# Varying a minibinder against ribonuclease VapC

The target is ribonuclease VapC: MSYLLDTNVVSELRKSEARANPRVRSWVAARVPSDLYLSAITVLEIELGIARVARRDADHSERLQAWLDNELLDVFARRILPVDVSVVRFAARLHVPDPRPERDALIAATAAVNGLTVVTRNVRDFSGLGVAIVDPWGDTP

The starting binder is: QKVDITLEEIEAGVRAALKKAGPDFSFLILMKAAVAAQKKKAKEQGINISDLPDKERSELQKKADEVWVKVRREALAAAQ

Predicted structure:
């Protein structure tokens, strides 16, 4: 079974094992690393966060950039899924009957097109989009 | 073309990274160490992993997965 990690899960993975939430740590411990994927939209969200930090703390921003470039992107090199035509066609349908936040729709569409389960703390962001969801902080899928 | 690396060689790299990181290690540090061991070995053999067929890249990933699962299981047990 393969999983698409939302930004909040990736942020938790950056924490040390001692600091990470124990339920998330246990969930990750039960996974095979090659079953874990990222969306290009998740990388966008991380880059936006780094840019925001740069305004207030350049040293911290530099460390986050090094972490992204030298750890996250390297580890996930061939497991970062693009926003291609198949994904955008699916995402467009998710805005009917009611528009959804753009990034959530693109992430959900990426998961649906590639047969992945979305892993997120924010289940409500993805509920009703026709994708499987796991909340590693909680007990319910 | 394939990279000749043993599970033991990957494991040595991962355990060295775990020892260096100490209590501040992260999930990604262990995964990166496995990838780094494979890249180092590939370079010694004149191989760019990016150029490998999908089948050969999948075999490298399986080895990295096996080592990661082993080392993580032991690290969690030791933390008890």
């Amino acid at each position: 079974m393969s999983y698409l990690l939302d930004t909040n899960v990736v942020s938790e993975l950056r924490k040390s094992e001692a600091r990470a939430n124990p339920r998330v740590r246990s969930w990750v411990a039960a996974r095979v690393p090659s079953d874990l994927y990222l969306s290009a939209i998740t990388v966008l969200e991380i880059e936006l966060g780094i840019a925001r930090v740069a305004r207030r703390d350049a040293d911290h921003s530099e460390r986050l950039q090094a972490w992204l470039d030298n750890e996250l992107l390297d580890v996930f090199a061939r497991r970062i899924l693009p926003v291609d035509v198949s994904v955008v066609r699916f995402a467009a349908r998710l805005h009917v009957p009611d528009p959804r936040p753009e990034r959530d729709a693109l992430i959900a569409a990426t998961a649906a097109v590639n047969g992945l389960t979305v892993v997120t703390r924010n289940v409500r962001d993805f509920s009703g989009l026709g994708v499987a969801i796991v909340d590693p902080w909680g007990d319910t899928p | 073309q394939k990279v000749d690396i043993t599970l033991e060689e990957i494991e040595a790299g991962v355990r060295a990274a775990l020892k260096k990181a100490g209590p501040d290690f992260s999930f990604l540090i262990l995964m990166k160490a496995a990838v780094a061991a494979q890249k180092k070995k590939a370079k010694e053999q004149g191989i760019n992993i990016s150029d490998l067929p999908d089948k050969e890249r999948s075999e490298l990933q399986k080895k990295a997965d096996e080592v990661w699962v082993k080392v993580r299981r032991e690290a969690l047990a030791a933390a008890q």

All structures and outcomes here are computed predictions, not experimental measurements.

## The binder's helical face

Trial 1 makes D24Y and M31I in the starting binder, which is the first parent, or best design so far. Binder Asp24 grazes target Ser16, and Met31 rests against target Pro33 and Val75. What happens to binding?

Prediction: It likely goes down. Both positions keep their contacts, but binder Asp65 loses its hydrogen bond to the backbone of target Ser34, perhaps reflecting a shifted fit.

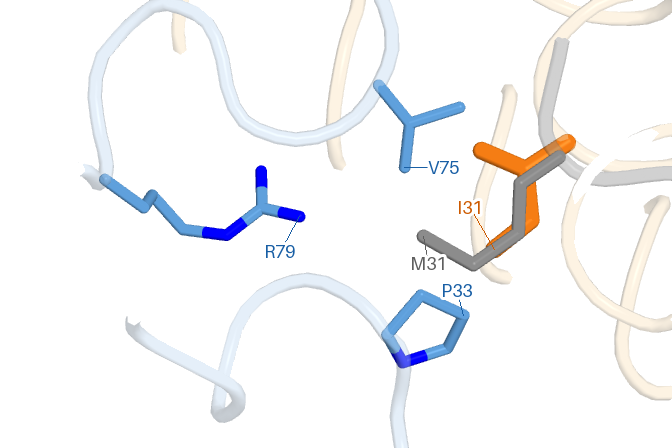
M31I, with the old side chain gray, the new one orange, and target Pro33, Val75 and Arg79 blue. Throughout, dashed lines are the polar contacts of just the one model drawn; the discussion ignores those that don't recur across predictions.

Trial 2 pairs K32R with D65I. Binder Lys32 touches target Glu71 and hydrogen-bonds to the target backbone at Asn70, while Asp65 bonds to both the side chain and backbone of target Ser34. Does this pair make a weaker binder?

Prediction: Yes, a far weaker one is expected. The complex cannot be modelled reliably, but isoleucine's side chain cannot form those hydrogen bonds, which may contribute.

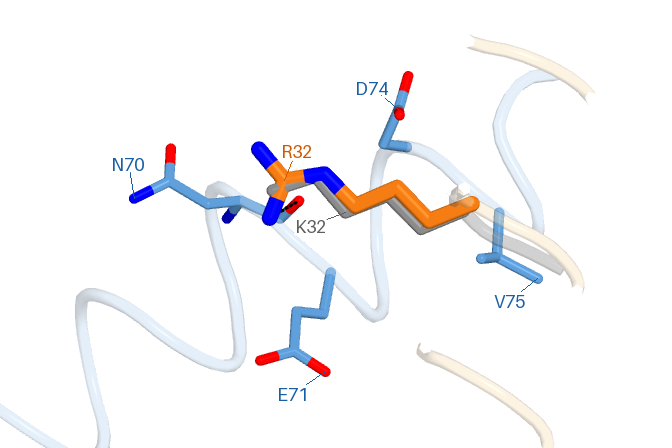
K32R beside target Asn70, Glu71, Asp74 and Val75.

Trial 3 introduces L28K and M31Y. Binder Leu28 nestles among target Trp67, Leu72 and Val75, while Met31 meets target Pro33 and Val75. How should this variant rank against the parent?

Prediction: Far below it, with no dependable binding arrangement. A charge and a bulky ring may both fit poorly against these nonpolar residues.

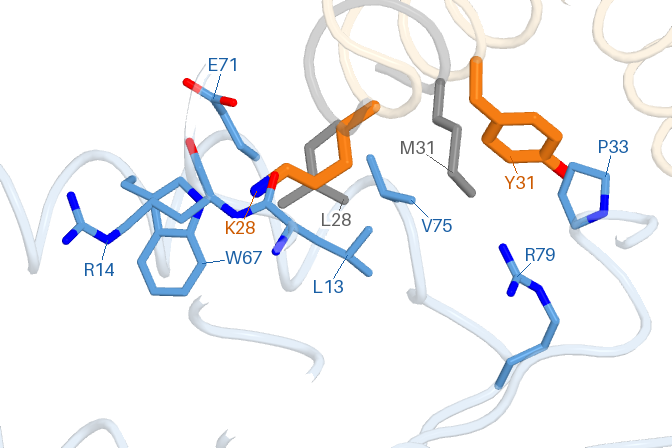
L28K and M31Y, with target residues including Leu13, Pro33, Trp67 and Val75.

Trial 4 combines L28I with A79M. Binder Leu28 sits by target Trp67, Leu72 and Val75, whereas Ala79, on helix 3, has no consistent partner. Which way does binding move?

Prediction: It likely goes up, and this variant becomes the parent. Ile28 meets target Glu71, and Met79 reaches target Glu17 and Ala18. Binder Phe27 gains a backbone hydrogen bond to target Glu17, and binder Leu76 meets target Glu17 and Arg25. The broader interface may explain the gain, though neither substitution is tested alone.

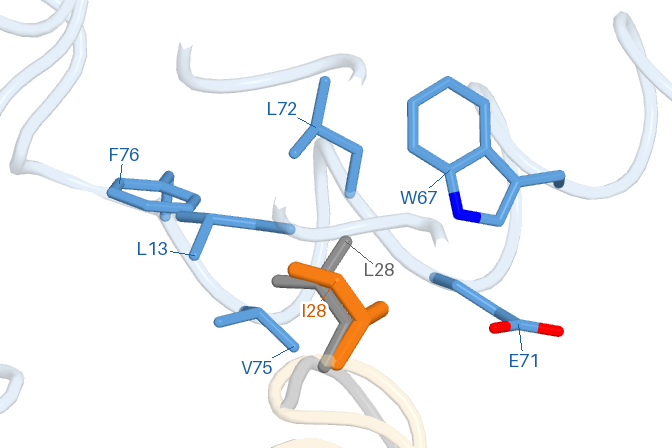
L28I among target Leu13, Trp67, Glu71, Leu72, Val75 and Phe76.

Trial 5 makes A36D and V69I. Binder Ala36 has no lasting contact, and Val69 only brushes target Arg31 and Pro33. Is the result a weaker binder?

Prediction: No, it is predicted to be stronger, and both substitutions carry forward. Ile69 settles against target Pro33, and binder Ile28 now reaches target Leu13. Better nonpolar packing may outweigh placing Asp36 near the similarly negative target Asp74.

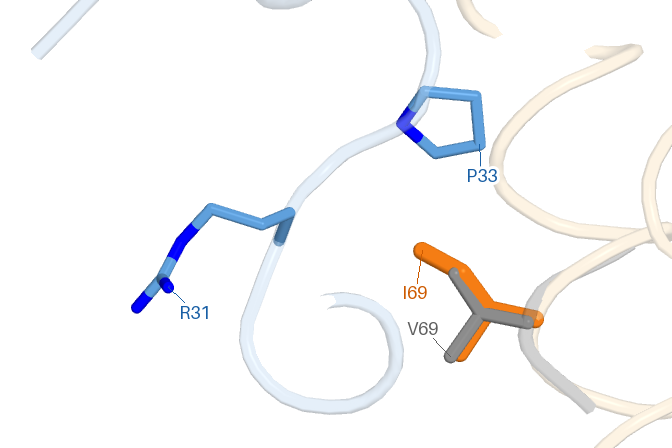
V69I beside target Arg31 and Pro33.

## Around target Pro33 and Ser34

Trial 6 tries F27Y with D65N. Binder Phe27 lies against target Leu13, Val28, Pro33 and Leu36, and Asp65 hydrogen-bonds to target Ser34. Where does this variant rank?

Prediction: Below the parent. Tyr27 loses target Pro33 and Leu36, while Asn65 holds the side chain of target Ser34 but not its backbone. The added hydroxyl may suit the nonpolar patch poorly, and asparagine may be a weaker hydrogen-bond acceptor here.

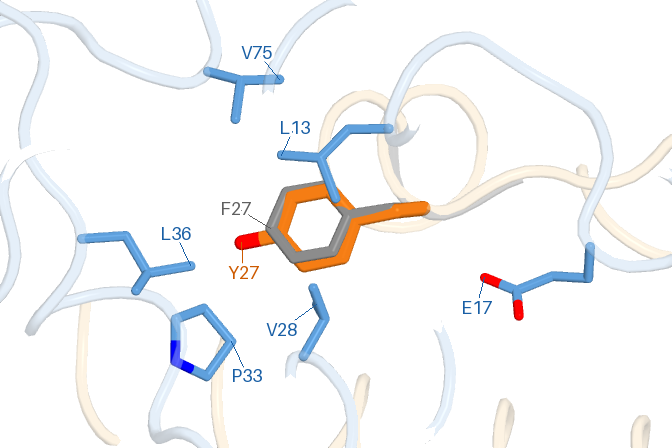
F27Y among target Leu13, Glu17, Val28, Pro33 and Leu36.

Trial 7 brings F25L and D65Q. Binder Phe25, in a loop, leans on target Glu17 and bonds to it backbone to backbone. Binder Asp65 sits along target Val32, Pro33 and Ser34. What becomes of binding?

Prediction: It likely drops sharply. No trustworthy structure emerges, so any reason is tentative, but glutamine may be too long to reproduce aspartate's bonds.

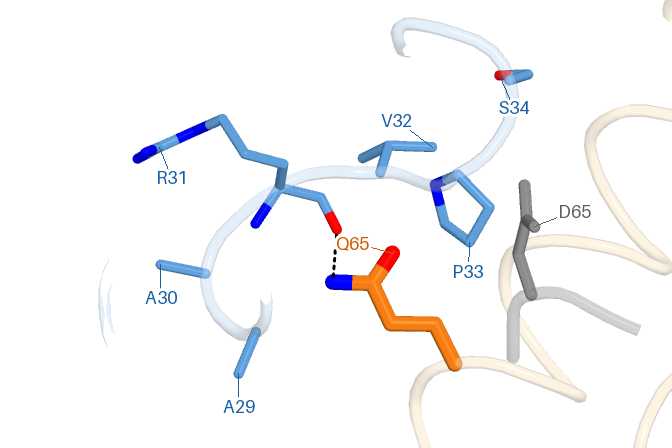
D65Q beside the target stretch from Ala29 to Ser34.

Trial 8 joins F27E to M31I. Binder Phe27 covers the patch around target Leu13 and Leu36, and Met31 spans target Pro33 and Val75. Would these substitutions weaken binding?

Prediction: Yes, the computed loss is large. Glu27 gains a salt bridge to target Arg25 and a backbone bond to target Leu13 but leaves target Leu36, and both positions lose target Pro33. New polar bonds apparently cannot replace the nonpolar packing.

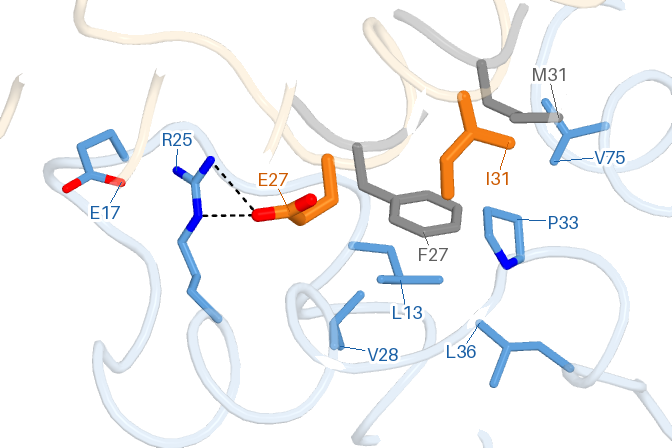
F27E and M31I, with target residues including Leu13, Arg25, Pro33 and Val75.

## Loops and charged edges

Trial 9 makes K32R and I49R. In this parent, binder Lys32 touches target Glu71, bonds to the target backbone at Asn70 and forms a salt bridge with target Asp74. Binder Ile49 has no regular partner. How does the variant compare?

Prediction: It ranks below the parent. Arg32 keeps both polar links but trades target Glu71 for Val75, and Arg49 stays unengaged. Binder Ile28 loses target Leu13, so disturbed packing nearby may be responsible.

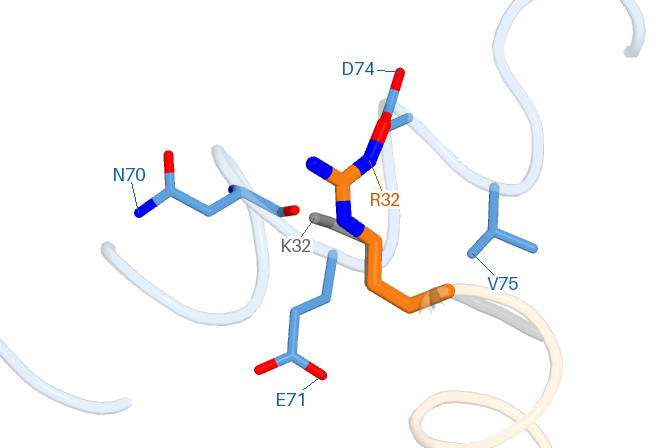
K32R with target Asn70, Glu71, Asp74 and Val75.

Trial 10 introduces P23E and L76E. Binder Pro23 skims target Ser16 and Ala18, while Leu76 lies against target Glu17 and Arg25. What happens to binding?

Prediction: It likely falls. Glu23 just reaches target Ser16, and Glu76 has only glancing contact with target Ser26 and Ala29. Binder Phe27 also loses its bond to target Glu17. Added negative charge may be unwelcome near that glutamate.

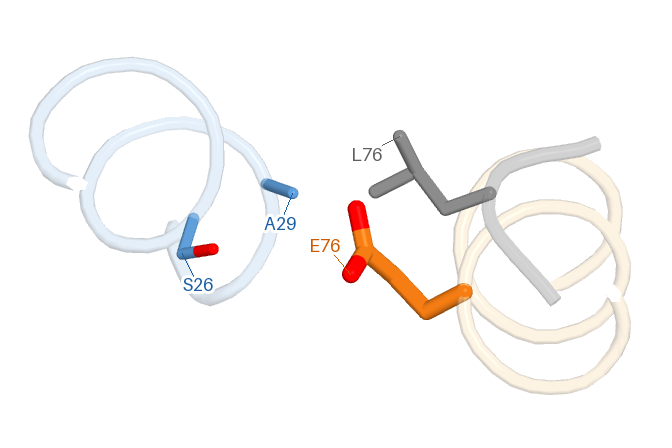
L76E near target Ser26 and Ala29, with the old binder laid onto the new pose.

Trial 11 combines D51N and R57Q. Binder Asp51 makes no stable contact, and Arg57 lies against target Arg78, positive beside positive. Is this a weaker binder?

Prediction: No, it is expected to be about equivalent, and the parent stays. Asn51 remains unengaged, and Gln57 still touches target Arg78, suggesting that the repulsion costs little.

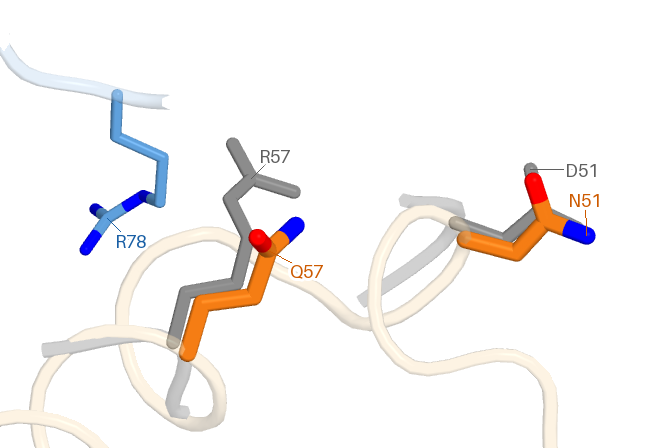
R57Q and D51N, shown with target Arg78.

Trial 12 pairs F25I with K39A. Binder Phe25 rests on target Glu17, and Lys39 forms a salt bridge with target Asp74. Where should this variant be placed?

Prediction: Below the parent. Ile25 preserves the loop's contacts, but Ala39 cannot make the salt bridge, a plausible cost. Contacts also shift elsewhere, with binder Phe27 losing target Leu36 and binder Met31 losing target Pro33.

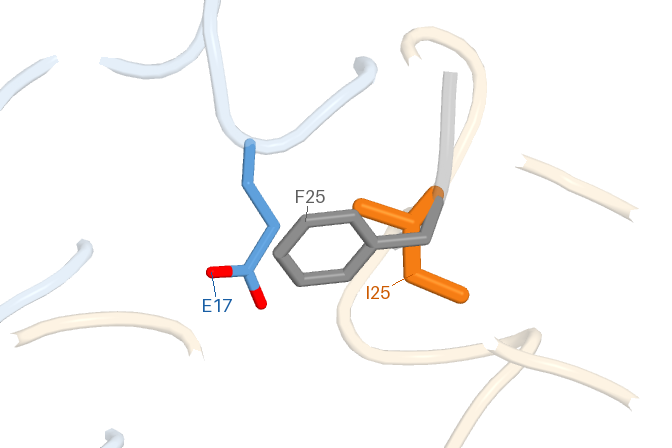
F25I beside target Glu17.

Trial 13 tries D24N with R57Q. Binder Asp24 lightly touches target Ser16, and Arg57 adjoins target Arg78. How does binding respond?

Prediction: It likely stays put, and neither substitution is kept. Asn24 sits much as aspartate does. Gln57 adds a hydrogen bond to target Arg78, apparently with little benefit.

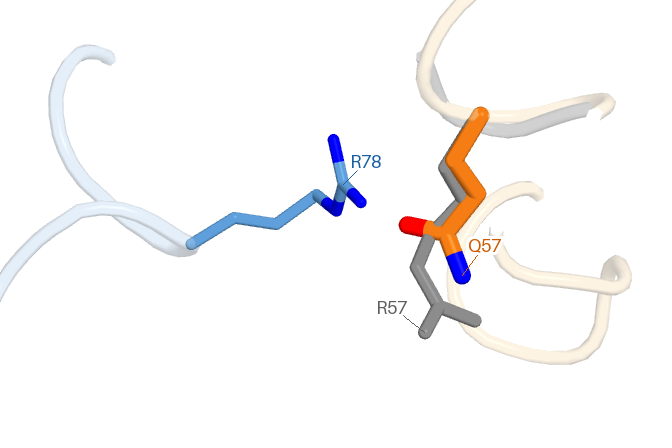
R57Q beside target Arg78.

## Binder helix 2 and its surroundings

Trial 14 makes F27H and I29K. Binder Phe27 contacts target Leu13, Val28, Pro33 and Leu36, while Ile29 grazes target Glu71. Do these substitutions weaken the binder?

Prediction: Yes, modelled binding is far weaker. Lys29 forms a salt bridge with target Glu71, but His27 loses target Pro33 and Leu36, and binder Met31 and Ile69 also leave that proline. The smaller, more polar ring probably covers the patch less well.

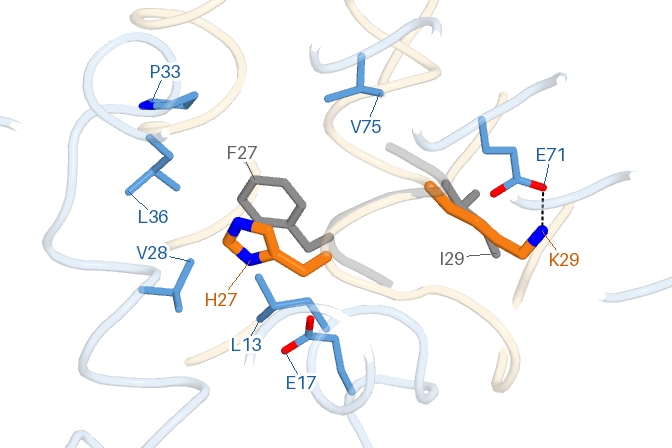
F27H and I29K, with target residues including Leu13, Pro33, Leu36 and Glu71.

Trial 15 combines F27Y and I28A. Binder Phe27 occupies that same patch, and Ile28 touches target Leu13 and Glu71. How should this variant rank?

Prediction: Far below the parent. Tyr27 loses target Pro33, and Ala28 scarcely reaches target Leu13, Glu71 and Val75. Alanine may leave a gap that compounds a poorer ring fit.

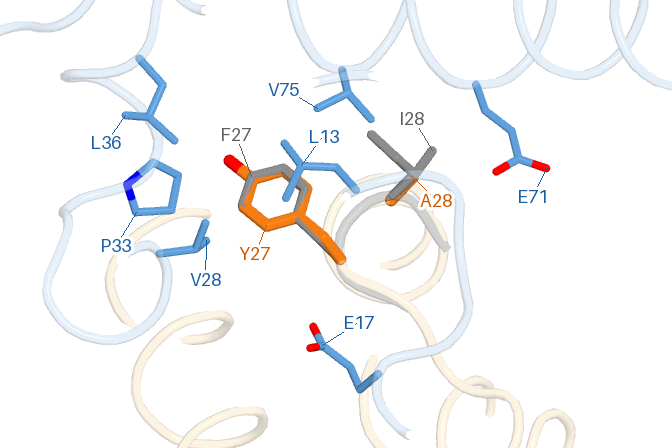
F27Y and I28A, with target residues including Leu13, Pro33, Glu71 and Val75.

Trial 16 introduces D36R and M79W. Binder Asp36 is close to target Asp74, and Met79 touches target Ala18. What does binding do?

Prediction: It likely goes down. Neither new side chain holds on to the target, and binder Ile28 loses target Leu13. The lost packing may matter more than the relieved repulsion.

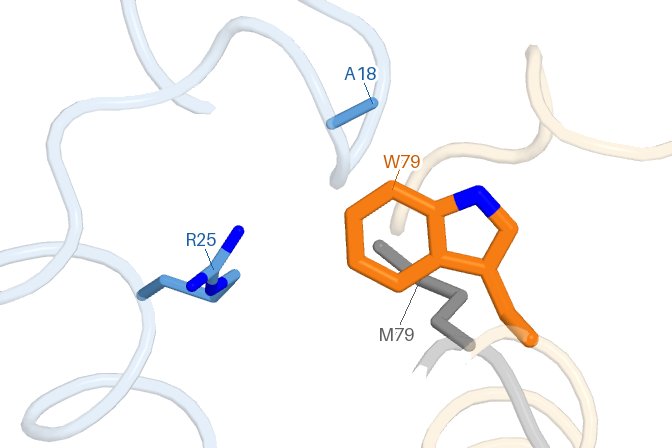
M79W near target Ala18 and Arg25.

Trial 17 makes F25W and W68I. Binder Phe25 lies on target Glu17, and Trp68 on target Pro33. Does this give a weaker binder?

Prediction: No, a stronger one is expected, and it becomes the parent. Both positions keep their partners. Binder Met31 trades target Pro33 for Phe76, Ile69 adds target Val32, and Ile28 leaves target Glu71. Binder Lys32 gains target Val75 but loses its bond to target Asn70. This repacking may help, though the contacts single out neither substitution.

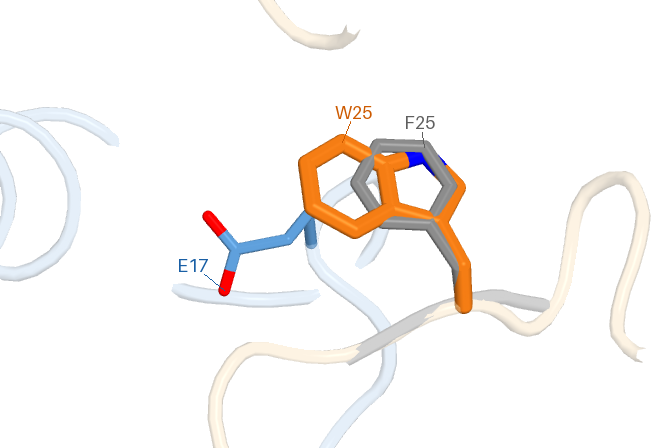
F25W beside target Glu17.

## The whole interface

The best design carries F25W, L28I, A36D, W68I, V69I and A79M. It is predicted to bind far better than the start, with a confidently modelled interface.

Its sequence is: QKVDITLEEIEAGVRAALKKAGPDWSFIILMKAAVDAQKKKAKEQGINISDLPDKERSELQKKADEVIIKVRREALAAMQ

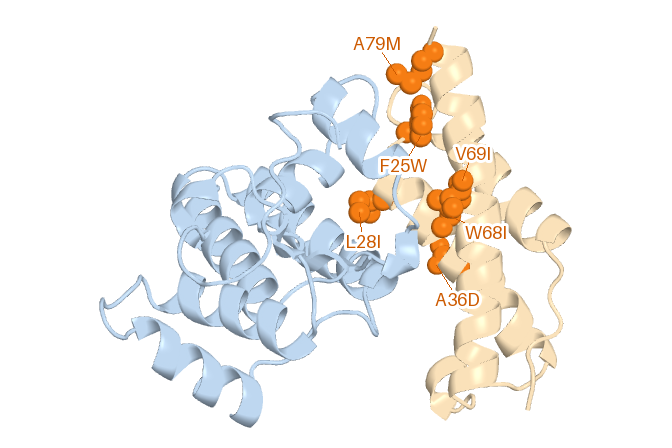
The final complex, with the target pale blue, the binder pale orange and side chains that differ from the start as orange spheres.

The predictions favor a nonpolar core, with binder Phe27 on target Leu13, Val28, Pro33 and Leu36, supported by binder Ile28, Met31, Ile68 and Ile69. Around it, they favor an aromatic residue at binder position 25 beside target Glu17, aspartate at 65 for target Ser34, and lysines at 32 and 39 for target Asp74. Binder Leu76 and Met79 extend the packing toward target Arg25 and Ala18, while binder position 57 accepts arginine or glutamine.

Because the substitutions come in pairs, each preference is an inference. With that caution, the predictions argue against more polar side chains at binder position 27, charged or tiny ones at 28, an acid at 76, and replacing Asp65. Above all, they favor keeping the nonpolar patch covered over trading that coverage for a new salt bridge.